# Mutating an antibody Fv against a bacterial antibiotic biosynthesis monooxygenase

Target, a bacterial antibiotic biosynthesis monooxygenase: MAEVNRLDWHIAPLRADRWLDLWEPAAAKMPAYGAKSWSLTRGVDDPLAFQQTSVWEQRSDFERYWFSEEIGAARTAIIDLYDKPLLPTWHTLLVAE

Starting Fv: VH: EVQLVQSGAEVKKPGASVKVSCKASGYFLTSYRLYWVRQAPGQGLEWIGEISFFEAETNFNEKFKSRATLTVDTSTSTAYLELSSLRSEDTAVYYCARRKLIQYWGQGTLVTVSS VL: DIQMTQSPSSLSASVGDRVTITCKASQNVLFFFAWFQQKPGKAPKGLIYSTDVLQSGVPSRFSGSGSGTDFTLTISSLQPEDFATYYCQQYFNIPNTFGQGTKVEIK

Modelled complex:
């Protein structure tokens, strides 16, 4: 059963371009860890808000991605760029087209 | 679709300035940075600098910082590189590029500096 | 500035050959590393970013590997359309910097 991971990022003012430079390439590695699909969207009403979603067969594959040495390094590089707590949530995929 | 269309070739004398345009279409400018790269004849690629449309910030290769100006006009979706005090070694093709998941490059603008 | 040094500067290979190009960064760039292809008279085209992530539309014969300071582009079975110059790039730090290029000639 496919499950969806969701991360809601909020980036500090004047930091979004740097955050994207580092994080978009890191998010793009998710398929190598088993992600079936992923997306990163930027808020139109709040351009500092970003929503990351990704679809996984196993939550443990996301955890392996998230806590891998290479992604850990990227997460360290961006730690001061976002300004709200980052709390991942999980959802059952009901429909996607 | 995303397109970056640059202005036409230019011939300049030493000491003059050149302003190359890069018109973006098919997306919102605030979604990414635009950067400029040049390539002298028979040479490799040289990063000049970048501009953030959202935050209006610029970053430059130190080599160009005193002579290069990057600007944007959001109303026309156009970015500009201006290079002043031209020398013959500035003869190159100048590219604009967008860094995203799928990279888009302008077609290039040849700038020839000769007496 | 982070210096990017490619090896070799040029190579000749036959269609079907496996081609390997290396790039060394003077400082750790983690995985913030890309490969580009440029054919004569054309703008550069992105092949790989994040060290090993293939850009959409790029044939699977291209692959990237490495980390930190040592990176490799591999073409598993060279095709006639792969005649081009290849550039590496780091984008961890400003200024982003490119290698000097590797010209691949097909014979």
């Amino acid at each position: 059963m496919a499950e969806v991971n969701r991360l809601d990022w909020h980036i500090a003012p004047l930091r979004a371009d740097r955050w994207l430079d580092l994080w978009e390439p890191a998010a793009a590695k998710m398929p190598a860890y088993g992600a079936k699909s992923w997306s990163l969207t930027r808020g139109v009403d709040d351009p500092l808000a970003f929503q990351q979603t990704s679809v996984w067969e196993q939550r443990s594959d996301f955890e392996r991605y998230w806590f891998s040495e290479e992604i850990g390094a990227a997460r360290t590089a961006i730690i001061d760029l976002y300004d709200k707590p980052l709390l991942p949530t999980w959802h059952t995929l009901l429909v996607a087209e | 679709e995303v397109q970056l269309v640059q202005s036409g070739a230019e011939v300049k004398k030493p000491g003059a300035s050149v302003k190359v345009s890069c018109k973006a279409s098919g997306y919102f400018l605030t979604s990414y940075r635009l950067y400029w790269v040049r390539q002298a004849p028979g040479q490799g690629l040289e990063w000049i600098g970048e501009i953030s449309f959202f935050e209006a910030e610029t970053n430059f290769n130190e080599k160009f910082k005193s002579r290069a100006t990057l600007t944007v006009d959001t109303s026309t979706s156009t970015a500009y590189l201006e290079l002043s005090s031209l020398r013959s070694e500035d003869t190159a093709v100048y590219y604009c590029a967008r860094r995203k998941l799928i990279q888009y490059w302008g077609q290039g603008t040849l700038v020839t500096v000769s007496s | 500035d982070i210096q990017m040094t490619q090896s070799p500067s040029s190579l000749s290979a036959s269609v079907g050959d496996r081609v390997t190009i290396t790039c060394k960064a003077s400082q750790n760039v983690l995985f913030f590393f890309a490969w580009f292809q440029q054919k004569p008279g054309k703008a550069p085209k992105g092949l790989i970013y994040s060290t090993d992530v293939l850009q959409s539309g790029v044939p699977s014969r291209f692959s990237g590997s490495g980390s930190g300071t040592d990176f490799t582009l591999t073409i598993s079975s060279l095709q006639p359309e792969d005649f081009a110059t290849y550039y590496c790039q780091q984008y961890f730090n400003i200024p982003n910097t490119f290698g000097q290029g590797t010209k691949v000639e097909i014979k």

The site centers on a helical stretch of the target, with acidic Asp17, Asp21 and Glu24, nonpolar Leu22, Pro25 and Ala28, and basic Arg18 and Lys29. Trp38, Arg42, Pro47 and a second helix around Ala73 flank it.

HC and LC mark the binder's heavy and light chains, each numbered sequentially; residues without either label belong to the target. All structures and binding effects here are computed, and none are measured. Each design is compared with the parent sequence, meaning the best one so far.

## 1. HC S52L + LC F92G

HC Ser52, in CDR-H2, hydrogen-bonds to Asp17. LC Phe92, in CDR-L3, rests on Leu22 and makes a backbone hydrogen bond to Arg18.

I'd flag this pair as probably far looser than the parent sequence. No reliable bound structure emerges. Leucine cannot replace the hydroxyl's bond, and glycine may make the loop floppy, but either mutation could be responsible.

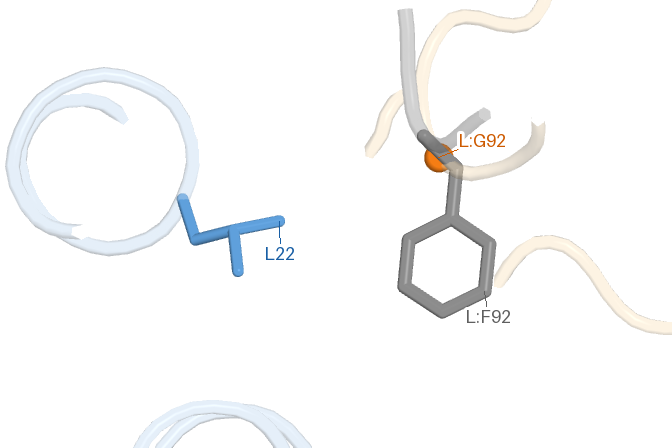
LC F92G near Leu22, with the old side chain in gray, the new residue in orange and the target in blue. Dashes in these pictures mark polar contacts in a single prediction; the text counts only contacts that most of the models share.

## 2. LC F32K

LC Phe32, in CDR-L1, lies against Leu22 and Pro25.

Judged against the parent sequence, this variant's predicted hold is much looser, and its placement on the target is uncertain. Putting a flexible, charged chain on this nonpolar patch probably sacrifices the ring's packing and costs desolvation.

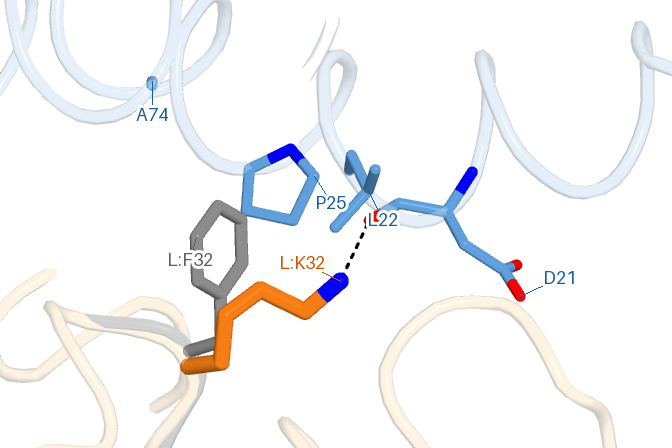
LC F32K with Asp21, Leu22, Pro25 and Ala74.

## 3. HC K100R

HC Lys100, in CDR-H3, leans on Glu24 and forms a salt bridge with it.

With K100R engineered in, the target is expected to find the Fv a tighter partner. Arginine keeps the bridge, while HC Glu55 loses its hydrogen bond to the Leu14 backbone. The broader guanidinium group may engage the carboxylate better, though the contacts show no obvious gain. This becomes the parent sequence.

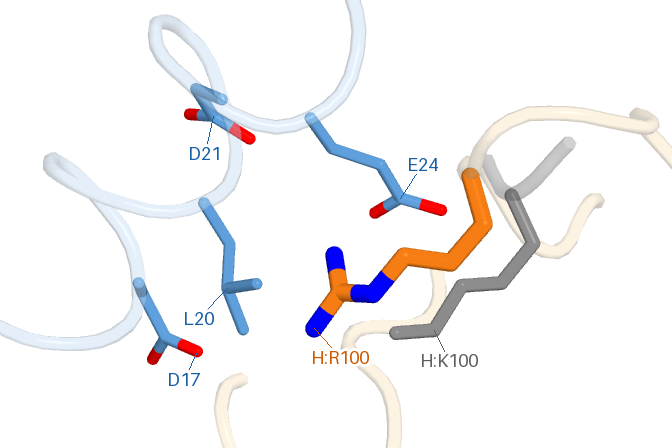
HC K100R with Asp17, Leu20, Asp21 and Glu24.

## 4. LC F92T

Here LC Phe92, with its Leu22 contact and backbone bond to Arg18, changes alone.

Versus the parent sequence, F92T is predicted to bind far worse, with no dependable binding geometry. A short, polar, beta-branched residue may suit neither the surroundings nor the loop conformation that presents the backbone to Arg18.

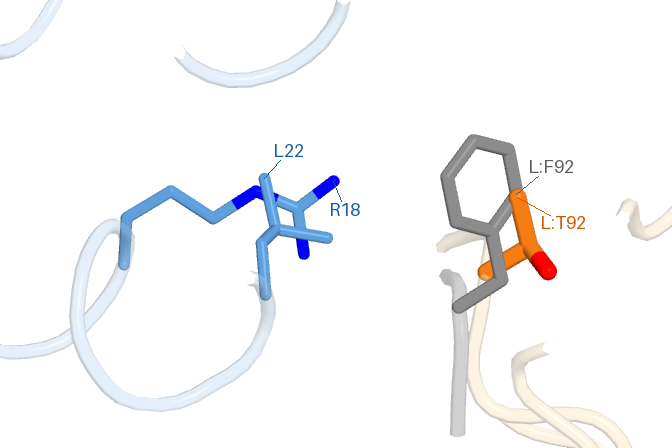
LC F92T beside Arg18 and Leu22.

## 5. LC V53R

LC Val53, in CDR-L2, only grazes Ala28 and Lys29.

The computed result suggests that V53R binds much less strongly than the parent sequence. The complex cannot be placed with confidence. A long positive side chain beside Lys29 plausibly brings both repulsion and crowding, so even a peripheral position can matter.

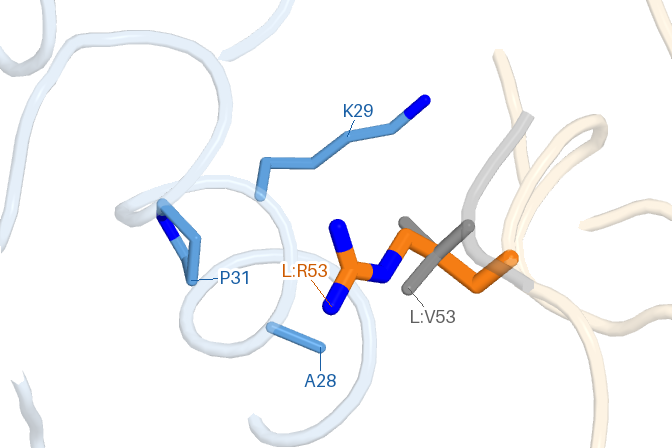
LC V53R near Ala28, Lys29 and Pro31.

## 6. LC F32Y + Y91F

LC Phe32 covers Leu22 and Pro25, and LC Tyr91, in CDR-L3, also sits on Pro25.

Given both mutations, the Fv is predicted to bind better. Both rings keep their packing, and LC Tyr32 adds a hydrogen bond to the Leu22 backbone. LC Tyr49 gains contact with Pro25, while HC Arg33 loses a salt bridge to Asp17. The added hydrogen bond is an attractive explanation, but neither mutation is tested alone. Both join the parent sequence.

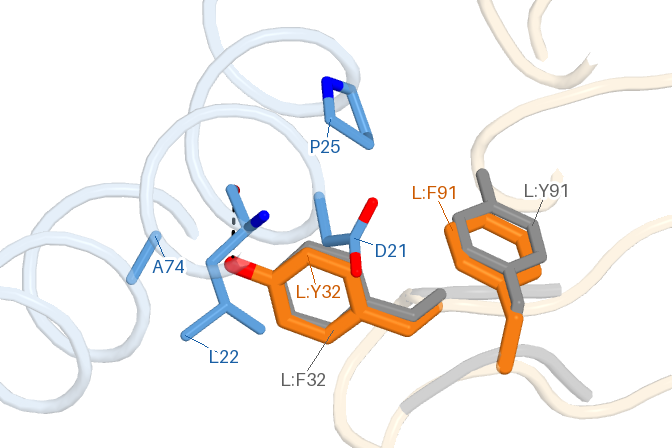
LC F32Y + Y91F with Asp21, Leu22, Pro25 and Ala74.

## 7. HC F28T + LC F92L

HC Phe28, in CDR-H1, has no persistent target contact. LC Phe92 touches Leu22 and bonds to Arg18 through its backbone.

This pair gets flagged as probably tighter than the parent sequence. HC Thr28 makes no lasting contact either, and LC Leu92 keeps the Arg18 bond without packing on Leu22. The contacts don't explain the gain, and I can't assign it to either mutation. Still, LC position 92 apparently needs no ring here; leucine may supply nonpolar bulk that glycine and threonine lack. Both mutations carry forward.

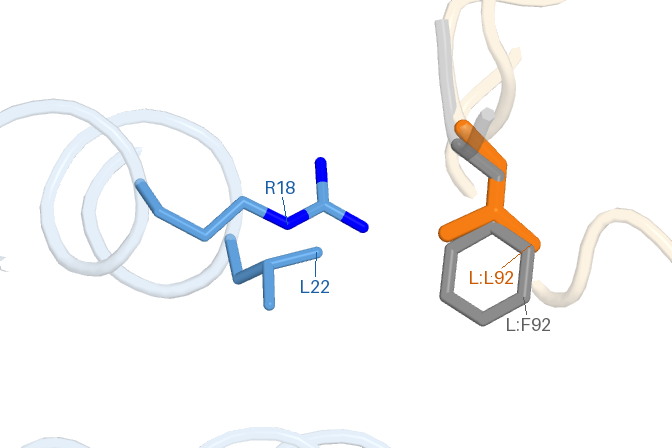
LC F92L beside Arg18 and Leu22.

## 8. LC N96K

LC Asn96, in CDR-L3, makes no consistent contact with the target.

Next to the parent sequence, the modelled hold is neither firmer nor looser. The lysine finds no stable partner either, which probably explains the indifference. Elsewhere, HC Phe54 reaches Leu48, HC Glu55 bonds to the Arg15 backbone and HC Leu101 meets Trp38, without a net benefit. The parent sequence stays.

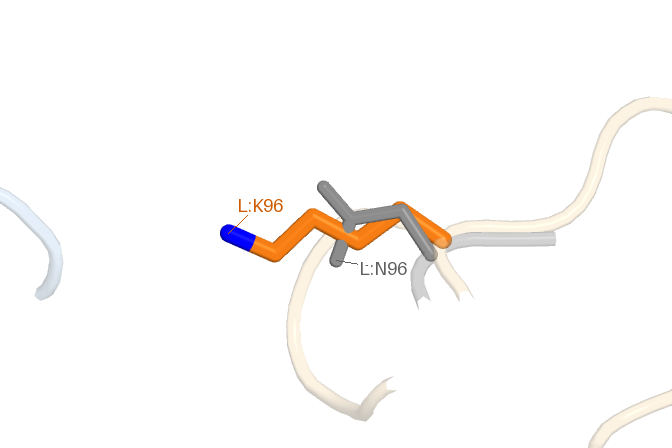
LC N96K, with no target residue close enough to draw.

## 9. HC S52D

HC Ser52 offers its small hydroxyl to Asp17 in a hydrogen bond.

If S52D goes in, the target should find a looser partner, by prediction. Aspartate still touches Asp17, but a hydrogen bond has become a like-charge pairing, and HC Glu55 and HC Glu57 are already nearby. HC Arg33 regains its Asp17 bridge, while LC Tyr49 loses a hydrogen bond to Glu24. Repulsion and the missing hydroxyl are the likely costs.

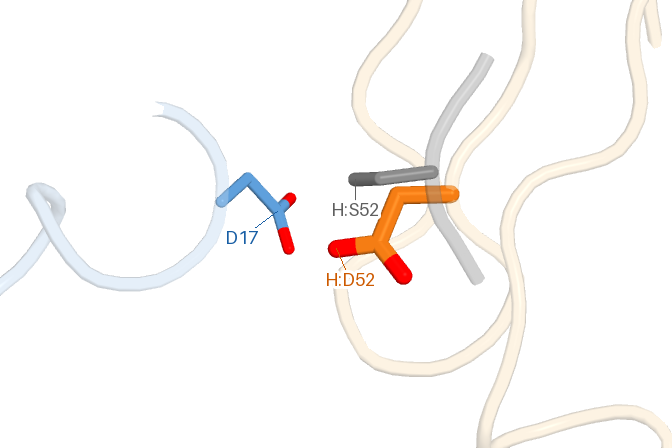
HC S52D next to Asp17.

## 10. LC V53M

In the current parent sequence, LC Val53 nestles against Lys29.

V53M is predicted to bind worse than that parent. Methionine contacts Ala28 instead. HC Arg33 and HC Leu101 pick up contacts, but hydrogen bonds are lost from HC Leu101 and LC Tyr49 to Glu24, and from LC Ser50 to the Pro25 backbone. Together with the arginine result, this suggests that long side chains here disturb the fit against the helix.

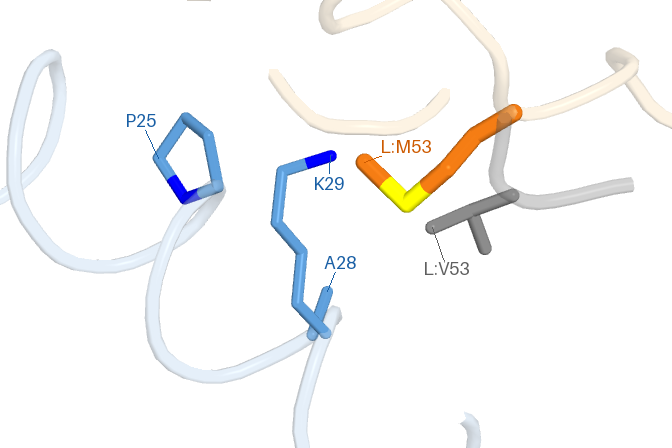
LC V53M with Pro25, Ala28 and Lys29.

## 11. HC R33L

HC Arg33, in CDR-H1, lies across Asp17 and Asp21 and forms a salt bridge with Asp21.

It seems from the modelling that R33L binds far less strongly than the parent sequence. Leucine touches only Asp17, and the LC Tyr49 bond to Glu24 goes too. Removing the positive charge probably leaves Asp21 poorly compensated, especially with HC Glu50 close by.

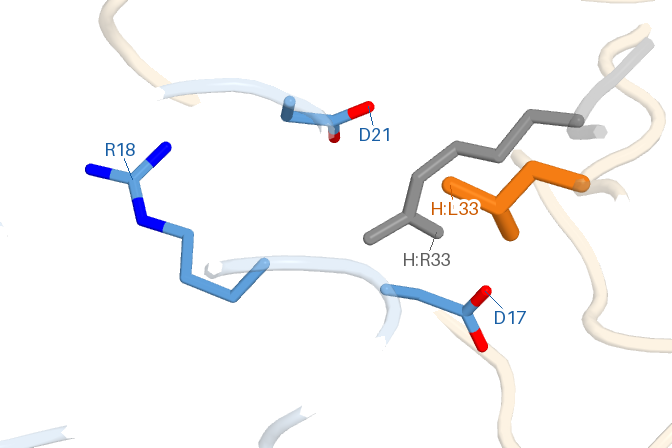
HC R33L with Asp17, Arg18 and Asp21.

## 12. HC L101N

HC Leu101, in CDR-H3, contacts Ala28 with its side chain and hydrogen-bonds to Glu24 with its backbone.

Give the Fv L101N and it is expected to bind worse. The backbone bond survives, but asparagine settles against Glu24 and leaves Ala28. The nonpolar surface around Ala28 and Trp38 probably prefers a hydrocarbon to an amide.

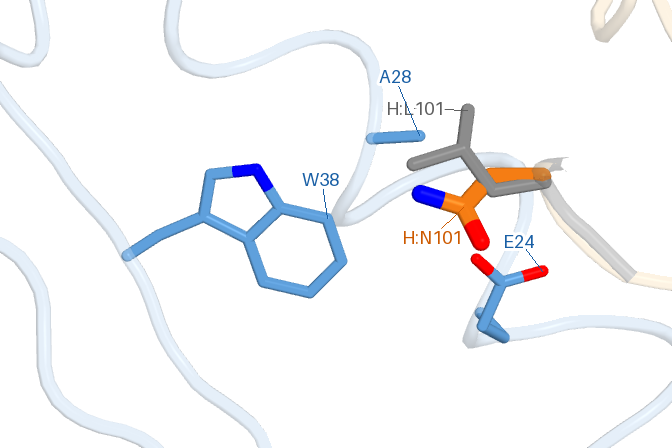
HC L101N with Glu24, Ala28 and Trp38.

## 13. HC F54L + LC L30I

HC Phe54, in CDR-H2, rests on Arg42 and Pro47. LC Leu30, in CDR-L1, touches Ala73.

I'd mark this design as probably much looser than the parent sequence. LC Ile30 retains Ala73, whereas HC Leu54 loses Pro47 and just brushes Arg42. The Glu24 bonds from HC Leu101 and LC Tyr49 disappear, as does LC Ser50's packing on Lys29. I suspect the missing ring, since flat aromatics suit arginine and proline, but the pair doesn't isolate it.

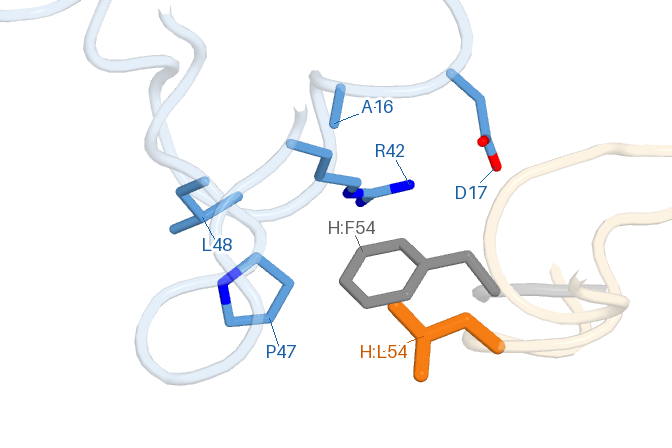
HC F54L with Ala16, Asp17, Arg42, Pro47 and Leu48.

## 14. HC R33K + L101V

HC Arg33 bridges to Asp21 and touches Asp17, while HC Leu101 contacts Ala28 and bonds to Glu24.

Judged against the parent sequence, the computed hold is about the same. Lysine reproduces the salt bridge and packing. Valine keeps the backbone bond and trades Ala28 for Trp38, and LC Ser50 stops packing on Pro25. Preserving charge at one position and hydrophobicity at the other seems sufficient, although opposing effects could cancel. Neither mutation is kept.

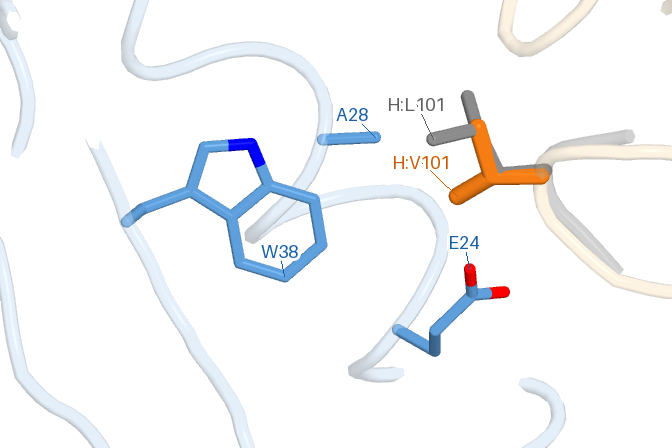
HC L101V with Glu24, Ala28 and Trp38.

## 15. HC R33N + LC Y32A

HC Arg33 pairs with Asp21. LC Tyr32 covers Leu22 and Pro25 and hydrogen-bonds to the Leu22 backbone.

With these engineered in, the target is predicted to find a far looser partner. HC Asn33 hydrogen-bonds to Asp17 but supplies no salt bridge, and LC Ala32 hardly reaches Asp21 and Pro25. HC Arg100 also loses its packing on Glu24, and new contacts from HC Glu55 and HC Leu101 don't compensate. Both the lost charge and the lost ring plausibly contribute.

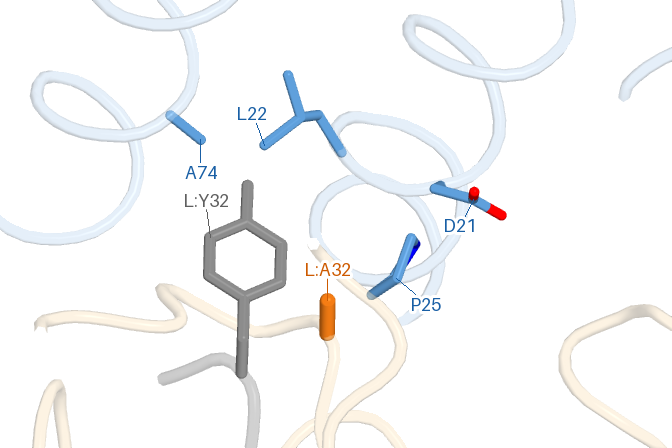
LC Y32A with Asp21, Leu22, Pro25 and Ala74.

## 16. HC R33Y

HC Arg33, spanning Asp17 and Asp21 and charge-paired with the latter, now changes alone.

Versus the parent sequence, R33Y is expected to bind worse, though less severely than R33L. Tyrosine touches both aspartates but cannot form the salt bridge. Across the variants here, reach appears to help, but only the lysine design, which keeps the charge, matches arginine.

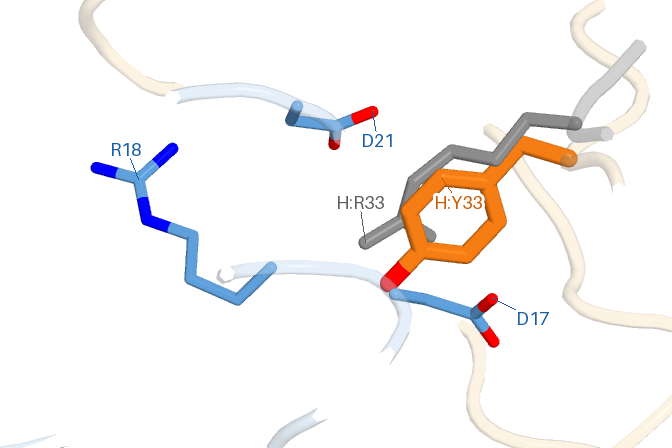
HC R33Y with Asp17, Arg18 and Asp21.

## What this target wants

The best overall is design 7, carrying HC F28T + K100R and LC F32Y + Y91F + F92L. It is predicted to bind far better than the starting Fv, with a confidently modelled interface.

Final sequence: VH: EVQLVQSGAEVKKPGASVKVSCKASGYTLTSYRLYWVRQAPGQGLEWIGEISFFEAETNFNEKFKSRATLTVDTSTSTAYLELSSLRSEDTAVYYCARRRLIQYWGQGTLVTVSS VL: DIQMTQSPSSLSASVGDRVTITCKASQNVLFYFAWFQQKPGKAPKGLIYSTDVLQSGVPSRFSGSGSGTDFTLTISSLQPEDFATYYCQQFLNIPNTFGQGTKVEIK

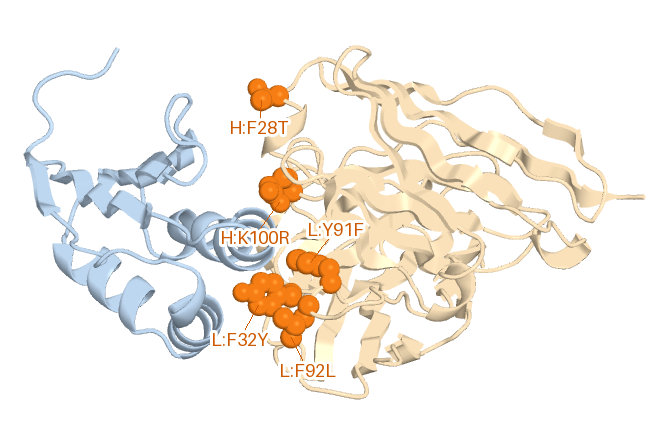
The whole final complex, with the target in pale blue, the binder in pale orange and the side chains that differ from the start as orange spheres.

On the acidic side, the predictions favor positive HC residues: arginine or perhaps lysine at 33 for Asp21, which the unmutated HC Arg99 also bridges, and arginine at 100 beside Glu24. They favor serine's small hydroxyl at HC 52 for Asp17, an aliphatic residue at HC 101 near Ala28 and Trp38, and probably a ring at HC 54 against Arg42 and Pro47.

Around Leu22 and Pro25, they favor LC aromatics, with Tyr32 and Phe91 the best pairing tried. LC Phe31, never varied, spans both helices. LC 92 appears to need nonpolar bulk while its backbone bonds to Arg18, and LC 53 does best with compact valine beside Lys29.

The predictions argue against neutralizing HC 33, placing an acid at HC 52, making HC 101 polar, removing the ring at LC 32, putting a small residue at LC 92 or lengthening LC 53, especially with a positive charge.